User: The target is sarcosine oxidase subunit gamma from Azospirillum: MPDDLTKAERPTPRSAFAEVAPRGLFERPGVVRLCDPGHRPKTLLRGRITSAWSAAAAGVLGVVPPEQPGVPAHSPVADILWLGPDEWLVLGTGPGSLAPILLRAGLAAAEVGDGLPDLELSGPRSRDVLAGGTALDLHPSAFPAGRATRTRLGRIGVLLQRVEDGGDGPVFHLHVERPWAGYLWSWLADAALDHPSNNESFPR

The starting nanobody, numbered sequentially along its chain, is: QVQLQESGGGLVQAGGSLRLSCVASGRISDFTNMVWFRQAPGKERKFVAAIYRTKTGYAESVKGRFTISRDNAKNTVHLQMNSLKPEDTAVYYCHSANLRTAEQYWGKGTQVTVSS

Structure prediction before any mutation:
């Protein structure tokens, strides 16, 4: 039998949203969609940027981690999101954690995916829903696809990440510490109910 | 155990081109990130370009001038270097990182010298 990477993958942890969203989905057509995208490995990478450190990180990641706030680096193996001075969230494109190979390269790395879940917010009113809880400028010119920034949504700190648009408009991922995941989901669902659907208008 | 051997370095005038090759002693798996680094005299080793499957990434200083490619049939990775500048003078190293097994290997390097 051929070795299959899927057979070697670890079982998926229980969803951080299971109690408030057992199906991992909330939809209000014409407004927004909330989706539990499922578990994915996420690696917290720390270190002071030096030439030696940068070379070791790039050897694994295929790109030097970004030094500037809000500007992620993208590579064939990972998206690298700046979290603060000397700290990054690494989102691998493959099925496994990058933490072991980063550790083998001598870098301070830890797998944090289970403790830092994310949800996907998409749809034509996604910015309107987010604007009710964050002071961040969400205009496409200030927050283009690929951008990621720490912000607060309501009382909770999140890492807000914009990815490529979908068929129903902008797509955001919100990364949040696990104890606050249910609160974040409920907050967004309630906020979505406060906005009229574009479909509530009549055809012209 | 994988061994990596670089070749194709040499002396070239500014504006010229060189093509580096990195031959692996064993099969380069689909989970292997292949990376070129370079080290100028007295400087630290710096990232140049990477290829993972069909996707590529480049340092800003070489983007548009260098192209990384992979020939799976020959277990070889290439670095096509165009519009070379004296600042590109360095020893160029090939590196492999298997993202499934965490195994990493370095080549011994090949010298590139760009004269003005």
């Amino acid at each position: 039998m051929p070795d299959d990477l899927t057979k070697a993958e670890r079982p998926t942890p229980r969803s951080a949203f299971a109690e408030v969203a057992p199906r991992g989905l909330f939809e209000r057509p014409g407004v927004v969609r909330l989706c539990d995208p499922g578990h994915r490995p996420k690696t917290l990478l720390r270190g002071r940027i030096t030439s030696a450190w940068s070379a070791a990180a790039a050897g694994v990641l295929g790109v030097v981690p970004p030094e500037q706030p809000g500007v992620p680096a993208h590579s064939p193996v990972a998206d690298i999101l700046w979290l603060g001075p000397d700290e990054w969230l690494v989102l691998g494109t493959g099925p496994g954690s990058l933490a072991p190979i980063l550790l083998r390269a001598g870098l301070a790395a830890a797998e944090v995916g289970d403790g830092l879940p994310d949800l996907e917010l998409s749809g034509p009113r996604s910015r309107d829903v987010l604007a009710g809880g964050t002071a961040l400028d969400l205009h496409p010119s200030a927050f283009p696809a690929g951008r990621a920034t720490r912000t607060r949504l309501g009382r909770i700190g999140v890492l807000l990440q914009r990815v490529e648009d979908g068929g129903d408009g902008p797509v955001f991922h919100l990364h949040v510490e696990r104890p606050w995941a249910g609160y974040l989901w409920s907050w967004l669902a309630d906020a979505a109910l406060d906005h009229p659907s574009n479909n509530e208008s009549f055809p012209r | 155990q994988v061994q990596l051997q670089e070749s194709g370095g040499g002396l070239v005038q500014a504006g010229g081109s060189l093509r580096l090759s990195c031959v692996a002693s064993g099969r380069i798996s689909d989970f292997t990130n292949m990376v070129w680094f370079r080290q100028a005299p007295g400087k630290e080793r710096k990232f140049v370009a990477a290829i993972y499957r069909t996707k590529t990434g480049y340092a800003e200083s070489v983007k548009g001038r260098f192209t990384i490619s992979r020939d799976n049939a020959k277990n070889t990775v290439h670095l096509q270097m165009n519009s070379l500048k004296p600042e590109d003078t360095a020893v160029y190293y090939c590196h492999s990182a298997n993202l499934r097994t965490a195994e990493q290997y370095w080549g011994k390097g090949t010298q590139v010298t760009v004269s003005s």

Advisor: Every structure and outcome here comes from computational prediction, and none has been measured.

User: Binder K55, in CDR2, rests against target P76. Is the K55→R variant predicted to bind more tightly or more loosely than the starting design?

Advisor: Neither; predicted affinity is about the same. Arginine still rests on P76, probably because it is also long, flexible and positive. Elsewhere, binder A50 reaches P76, while binder V35 and F47 lose target G59 and V64, respectively. The starting design remains the running best.

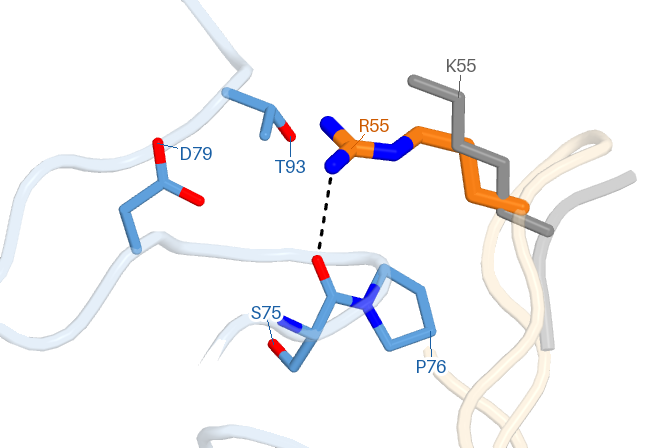
K55→R near target S75, P76, D79 and T93, with the old side chain gray, the new one orange and target residues blue. Dashes in these pictures mark polar contacts in a single prediction; some don't hold up in repeat predictions, and the text doesn't count them.

User: Binder Y52, also in CDR2, lies against the target loop residues P76 and V77. Is Y52→M predicted to enhance affinity, reduce it or leave it unchanged?

Advisor: To reduce it sharply, and no reliable binding pose emerges. Methionine is hydrophobic but flexible, so the proline and valine may need a flat ring against them.

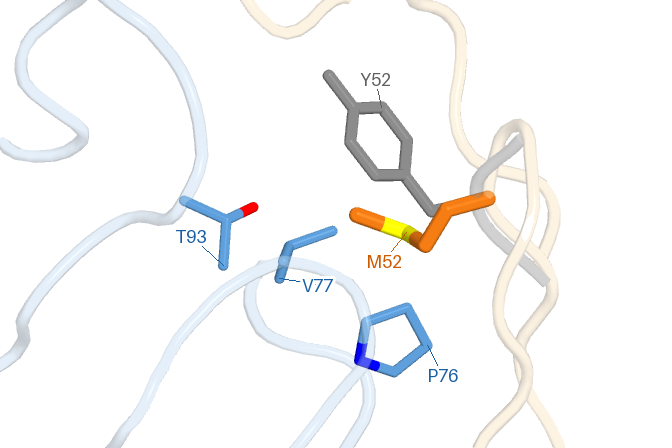
Y52→M overlaid on the earlier pose, near target P76, V77 and T93.

User: Does K55→W, replacing the binder lysine beside target P76, favour or disfavour predicted binding?

Advisor: It strongly disfavours it, leaving the pose uncertain. Unlike arginine, tryptophan gives up both charge and flexibility, and either could matter.

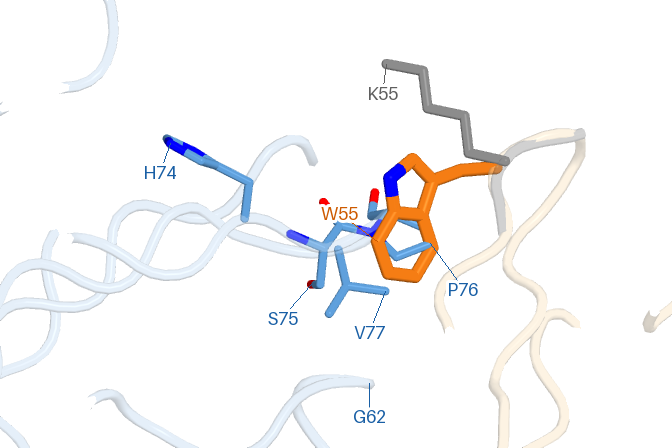
K55→W overlaid on the earlier pose, near target H74, S75, P76 and V77.

User: In the binder's CDR2, A50 contacts target G62, Y52 covers P76 and V77, and T56 grazes P76. Is A50→Y + Y52→W + T56→V a predicted improvement or regression?

Advisor: A large regression, with no dependable pose. Two larger rings may crowd the target loops, though no single replacement can be blamed.

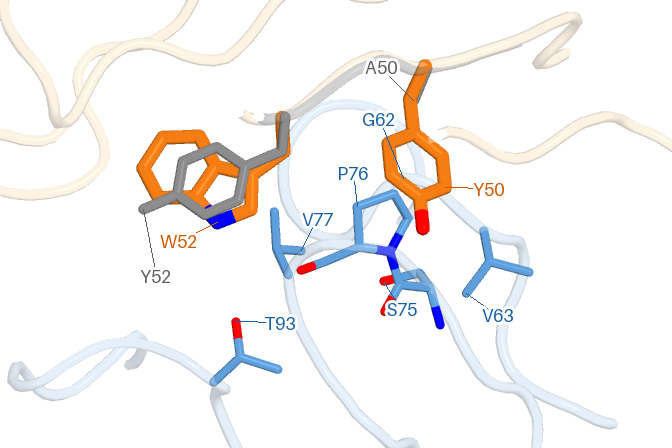
A50→Y and Y52→W overlaid on the earlier pose, near target G62, V63, P76 and V77.

User: Binder A102 and Q104, in CDR3, both touch I101 on a target helix, while Y52 meets target P76 and V77. Is Y52→L + A102→K + Q104→F expected to make the binder stickier?

Advisor: No, less sticky in the prediction, and its placement is unclear. Losing the ring at 52 or bringing lysine near target R104 could hurt, but the effects cannot be separated.

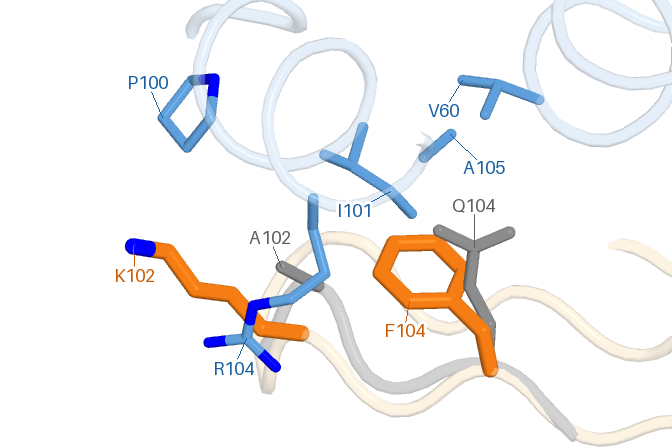
Q104→F and A102→K overlaid on the earlier pose, near target I101, R104 and A105.

User: Binder F31, in CDR1, has no steady target contact, Y52 sits on target P76 and V77, and G57 only brushes P76. Should F31→A + Y52→S + G57→K bind worse than the running best?

Advisor: Yes, it is predicted to bind far worse, without a settled pose. Serine removes most of the packing surface at 52, although the other replacements may contribute.

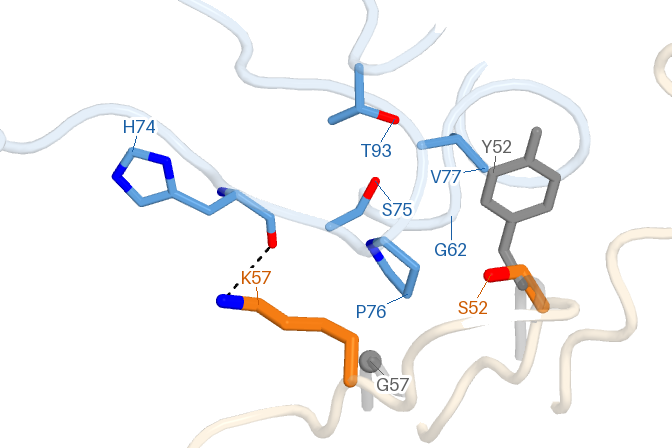
Y52→S and G57→K near target G62, S75, P76 and V77.

User: Binder N33, in CDR1, hydrogen-bonds to the backbone of target V60 and touches V77. Is N33→D a tighter or looser binder in the prediction?

Advisor: Much looser, with no trustworthy pose. Aspartate has nearly the same shape, so the likely problem is a negative charge among nonpolar side chains and backbone carbonyls.

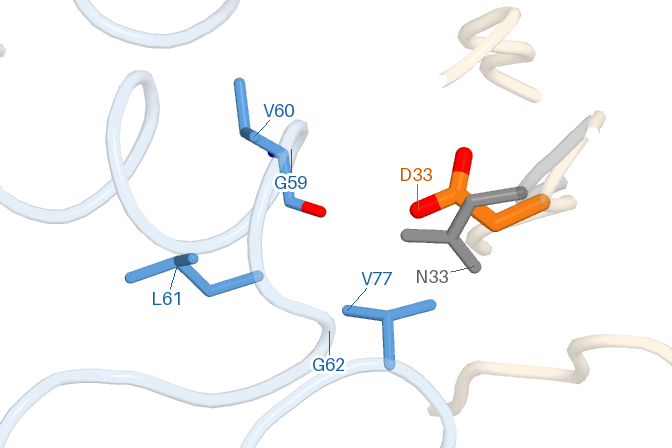
N33→D near target G59, V60, G62 and V77.

User: Binder Y52 contacts target P76 and V77, A97 in CDR3 skims target G59 and I101, and A102 touches I101. How would you categorise the predicted effect of Y52→H + A97→P + A102→Q?

Advisor: Strongly affinity-reducing, and the pose is unresolved. Histidine is a smaller, more polar ring, and proline could distort CDR3, but neither is tested alone.

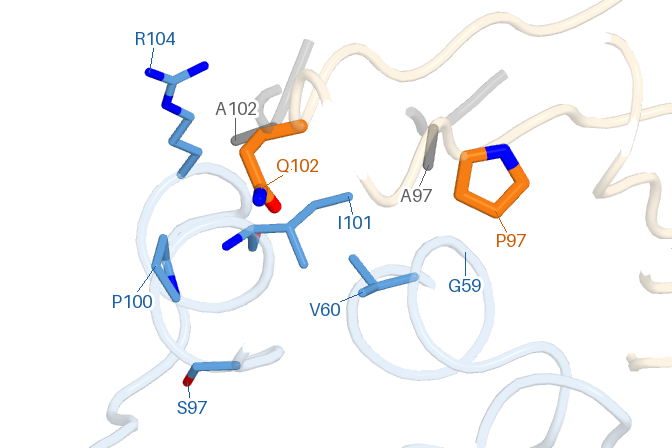
A102→Q and A97→P near target G59, V60, I101 and R104.

User: Binder N98, in CDR3, hardly reaches target I101. Does N98→Y favour or disfavour modelled binding?

Advisor: It heavily disfavours it, and no convincing pose appears. So faint an original contact does not explain this; the asparagine may help shape CDR3.

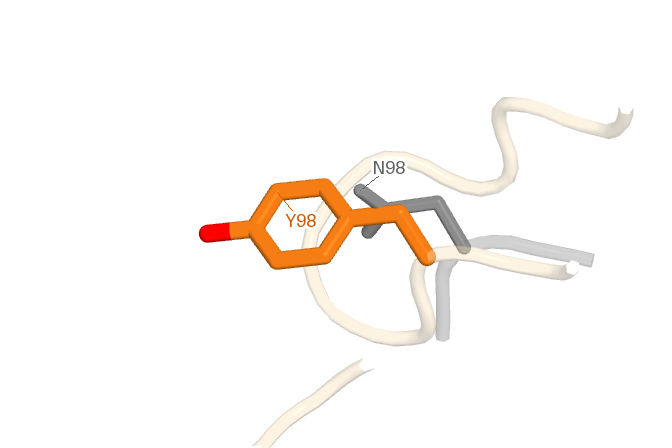
N98→Y, with no target residue close enough to be drawn.

User: Binder N33 bonds to target V60 and touches V77, Y52 leans on P76 and V77, and T56 grazes P76. Is N33→T + Y52→W + T56→M a predicted improvement or regression?

Advisor: A large regression, with the placement in doubt. Both variants carrying tryptophan at 52 fare poorly, which hints at excess bulk, but both include other changes.

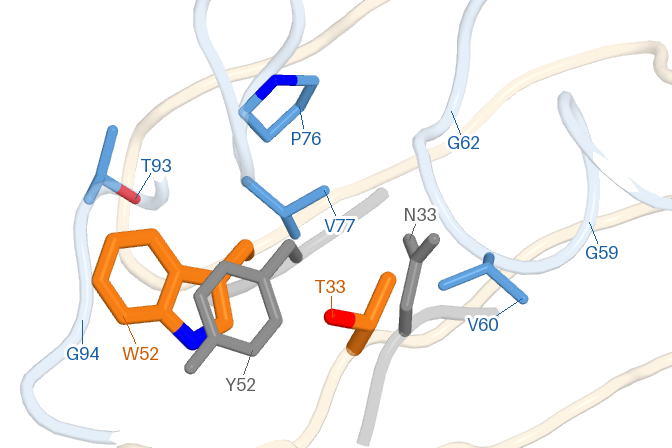
N33→T and Y52→W near target V60, G62, P76 and V77.

User: Binder A97 makes only glancing contact with target G59 and I101. Is A97→G expected to make the binder stickier?

Advisor: No, it is predicted to be less sticky, with no clear pose. Glycine may loosen CDR3 as well as removing a small nonpolar contact. The starting design is still the running best.

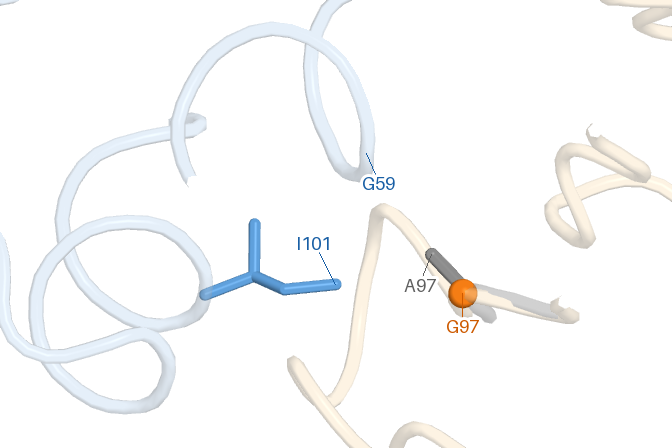
A97→G overlaid on the earlier pose, near target G59 and I101.

User: Binder Q104 lies against target I101. Should the Q104→M variant bind worse than the running best?

Advisor: No, it is predicted to bind far better. Methionine packs against target R104 and A105, further along the same helix, while binder F47 loses target V64. A flexible, nonpolar side chain probably suits the alanine and the arginine's hydrocarbon stem better than an amide does. This becomes the running best.

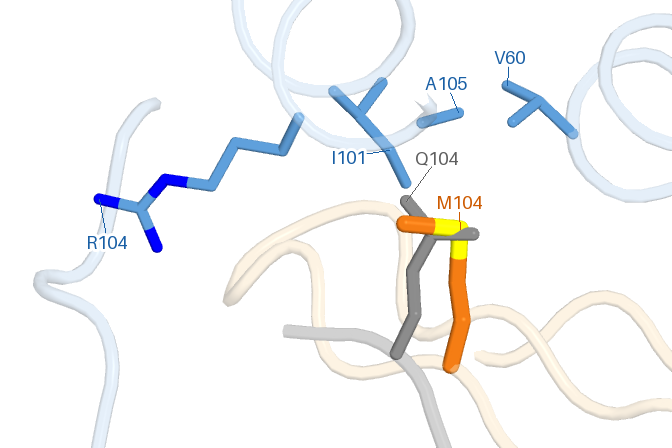
Q104→M near target V60, I101, R104 and A105.

User: With M104 in place, binder K55 still touches target P76. Is K55→Y predicted to bind more tightly or more loosely?

Advisor: Much more loosely. Tyrosine keeps the P76 contact, while binder A102 loses a contact with target R104. The contacts hardly explain so large a drop, but together with the tryptophan result, it suggests that 55 prefers a flexible, positive side chain to an aromatic one.

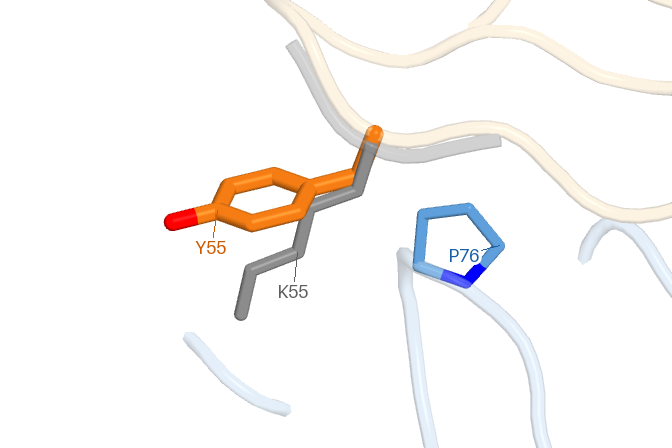
K55→Y beside target P76.

User: Binder G57, in CDR2, barely reaches target P76. Is G57→T predicted to be affinity-enhancing, affinity-reducing or neutral?

Advisor: Affinity-enhancing. Threonine packs against V63 in a target loop, plausibly supplying a compact contact where glycine has no side chain. The running best now carries Q104→M + G57→T.

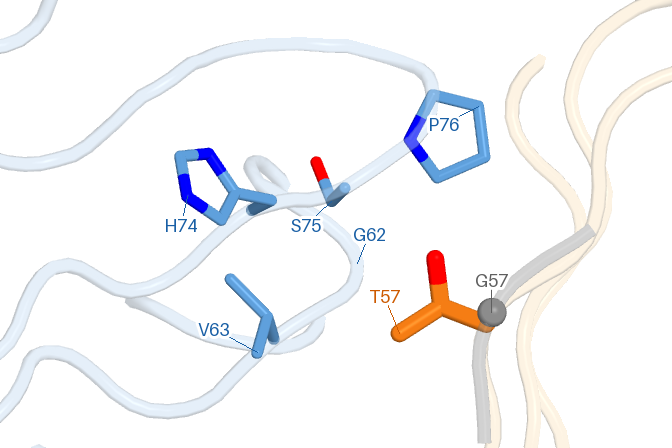
G57→T near target G62, V63, S75 and P76.

User: On this background, does K55→R at the contact with target P76 favour or disfavour predicted binding?

Advisor: Neither, it seems. Arginine again keeps the P76 contact and appears interchangeable with lysine. The running best is unchanged.

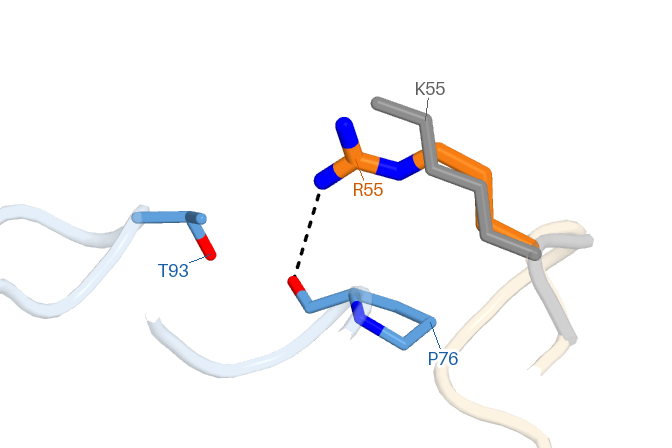
K55→R near target P76 and T93.

User: Binder V35 in CDR1 and H95 in CDR3 both sit against G59 on a target helix, and A102 touches target I101 and R104. Is V35→F + H95→T + A102→M a predicted improvement or regression?

Advisor: A large regression, with no credible pose. Target glycine allows a close approach, which phenylalanine might obstruct and threonine might leave unfilled. Methionine could also crowd the other helix, so the cause stays open.

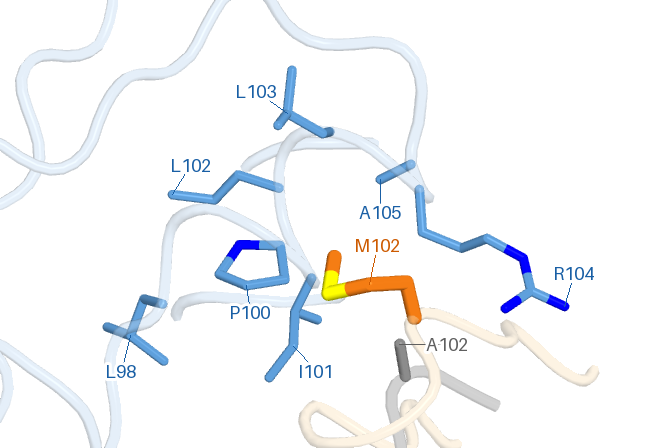
A102→M overlaid on the earlier pose, near target L98, I101, R104 and A105.

User: Binder N33 hydrogen-bonds to target V60 and touches V77, Y52 covers P76 and V77, and K55 meets P76. Is N33→L + Y52→F + K55→R expected to make the binder stickier?

Advisor: Yes, stickier in the prediction, and it becomes the running best. Leucine gives up the hydrogen bond and packs against target V60, L61, G62 and P76. Phenylalanine keeps P76 and V77, while arginine still touches P76 and now hydrogen-bonds to the backbone of S75 and P76. Binder T57 shifts from target V63 to S75 and P76.

Better nonpolar packing is a plausible reason, and the asparagine's hydrogen bond and tyrosine's hydroxyl appear dispensable here. Arginine alone makes little difference, but no one replacement can be credited.

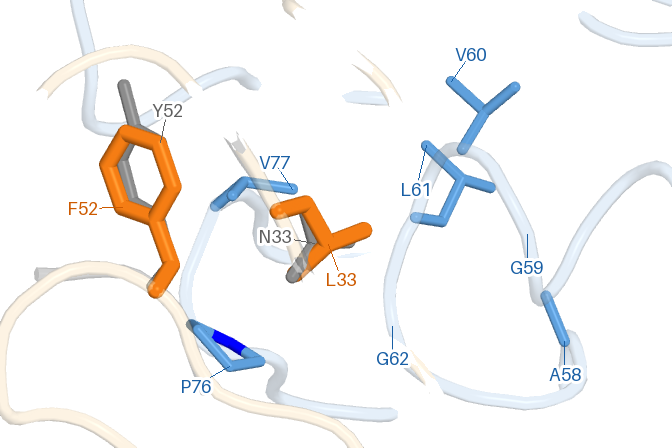
N33→L and Y52→F near target V60, L61, G62, P76 and V77.

User: Which design is best overall?

Advisor: The one carrying N33→L + Y52→F + K55→R + G57→T + Q104→M. It has a confidently modelled interface and is predicted to bind far better than the start.

Its sequence is: QVQLQESGGGLVQAGGSLRLSCVASGRISDFTLMVWFRQAPGKERKFVAAIFRTRTTYAESVKGRFTISRDNAKNTVHLQMNSLKPEDTAVYYCHSANLRTAEMYWGKGTQVTVSS

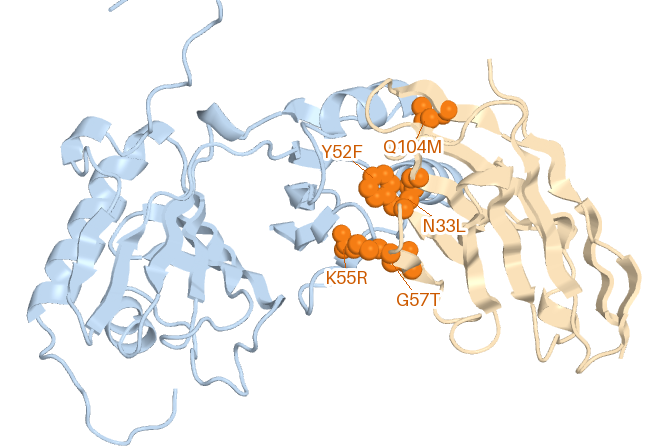
The whole final complex, with the target pale blue, the binder pale orange and side chains that differ from the start as orange spheres.

User: What does this target want from a binder?

Advisor: The predictions favour mostly nonpolar packing on two helices and the nearby loops. On one helix, binder L99, A102 and M104 gather around target I101, with methionine also reaching R104 and A105. That methionine gives the largest gain from a single replacement.

On the other helix, binder V35, F37 and H95 meet target G59. The framework helps too: binder F37 covers target A55 and A58, E44 touches S51, and F47 spans A58 and G62 to V64. These contacts persist, though their residues are never changed individually.

Around target P76 and V77, the predictions favour phenylalanine or tyrosine at binder 52, lysine or arginine at 55, and an uncharged residue at 33, with leucine in the best combination. They also favour threonine at 57, which in the final model hydrogen-bonds to the backbone of target G62.

They disfavour aspartate at binder 33, methionine at 52, tryptophan or tyrosine at 55, glycine at 97 and tyrosine at 98, so even lightly contacting CDR3 positions deserve care. Larger side chains at 35, 50 and 102 are suspect too, though only on the evidence of combined replacements.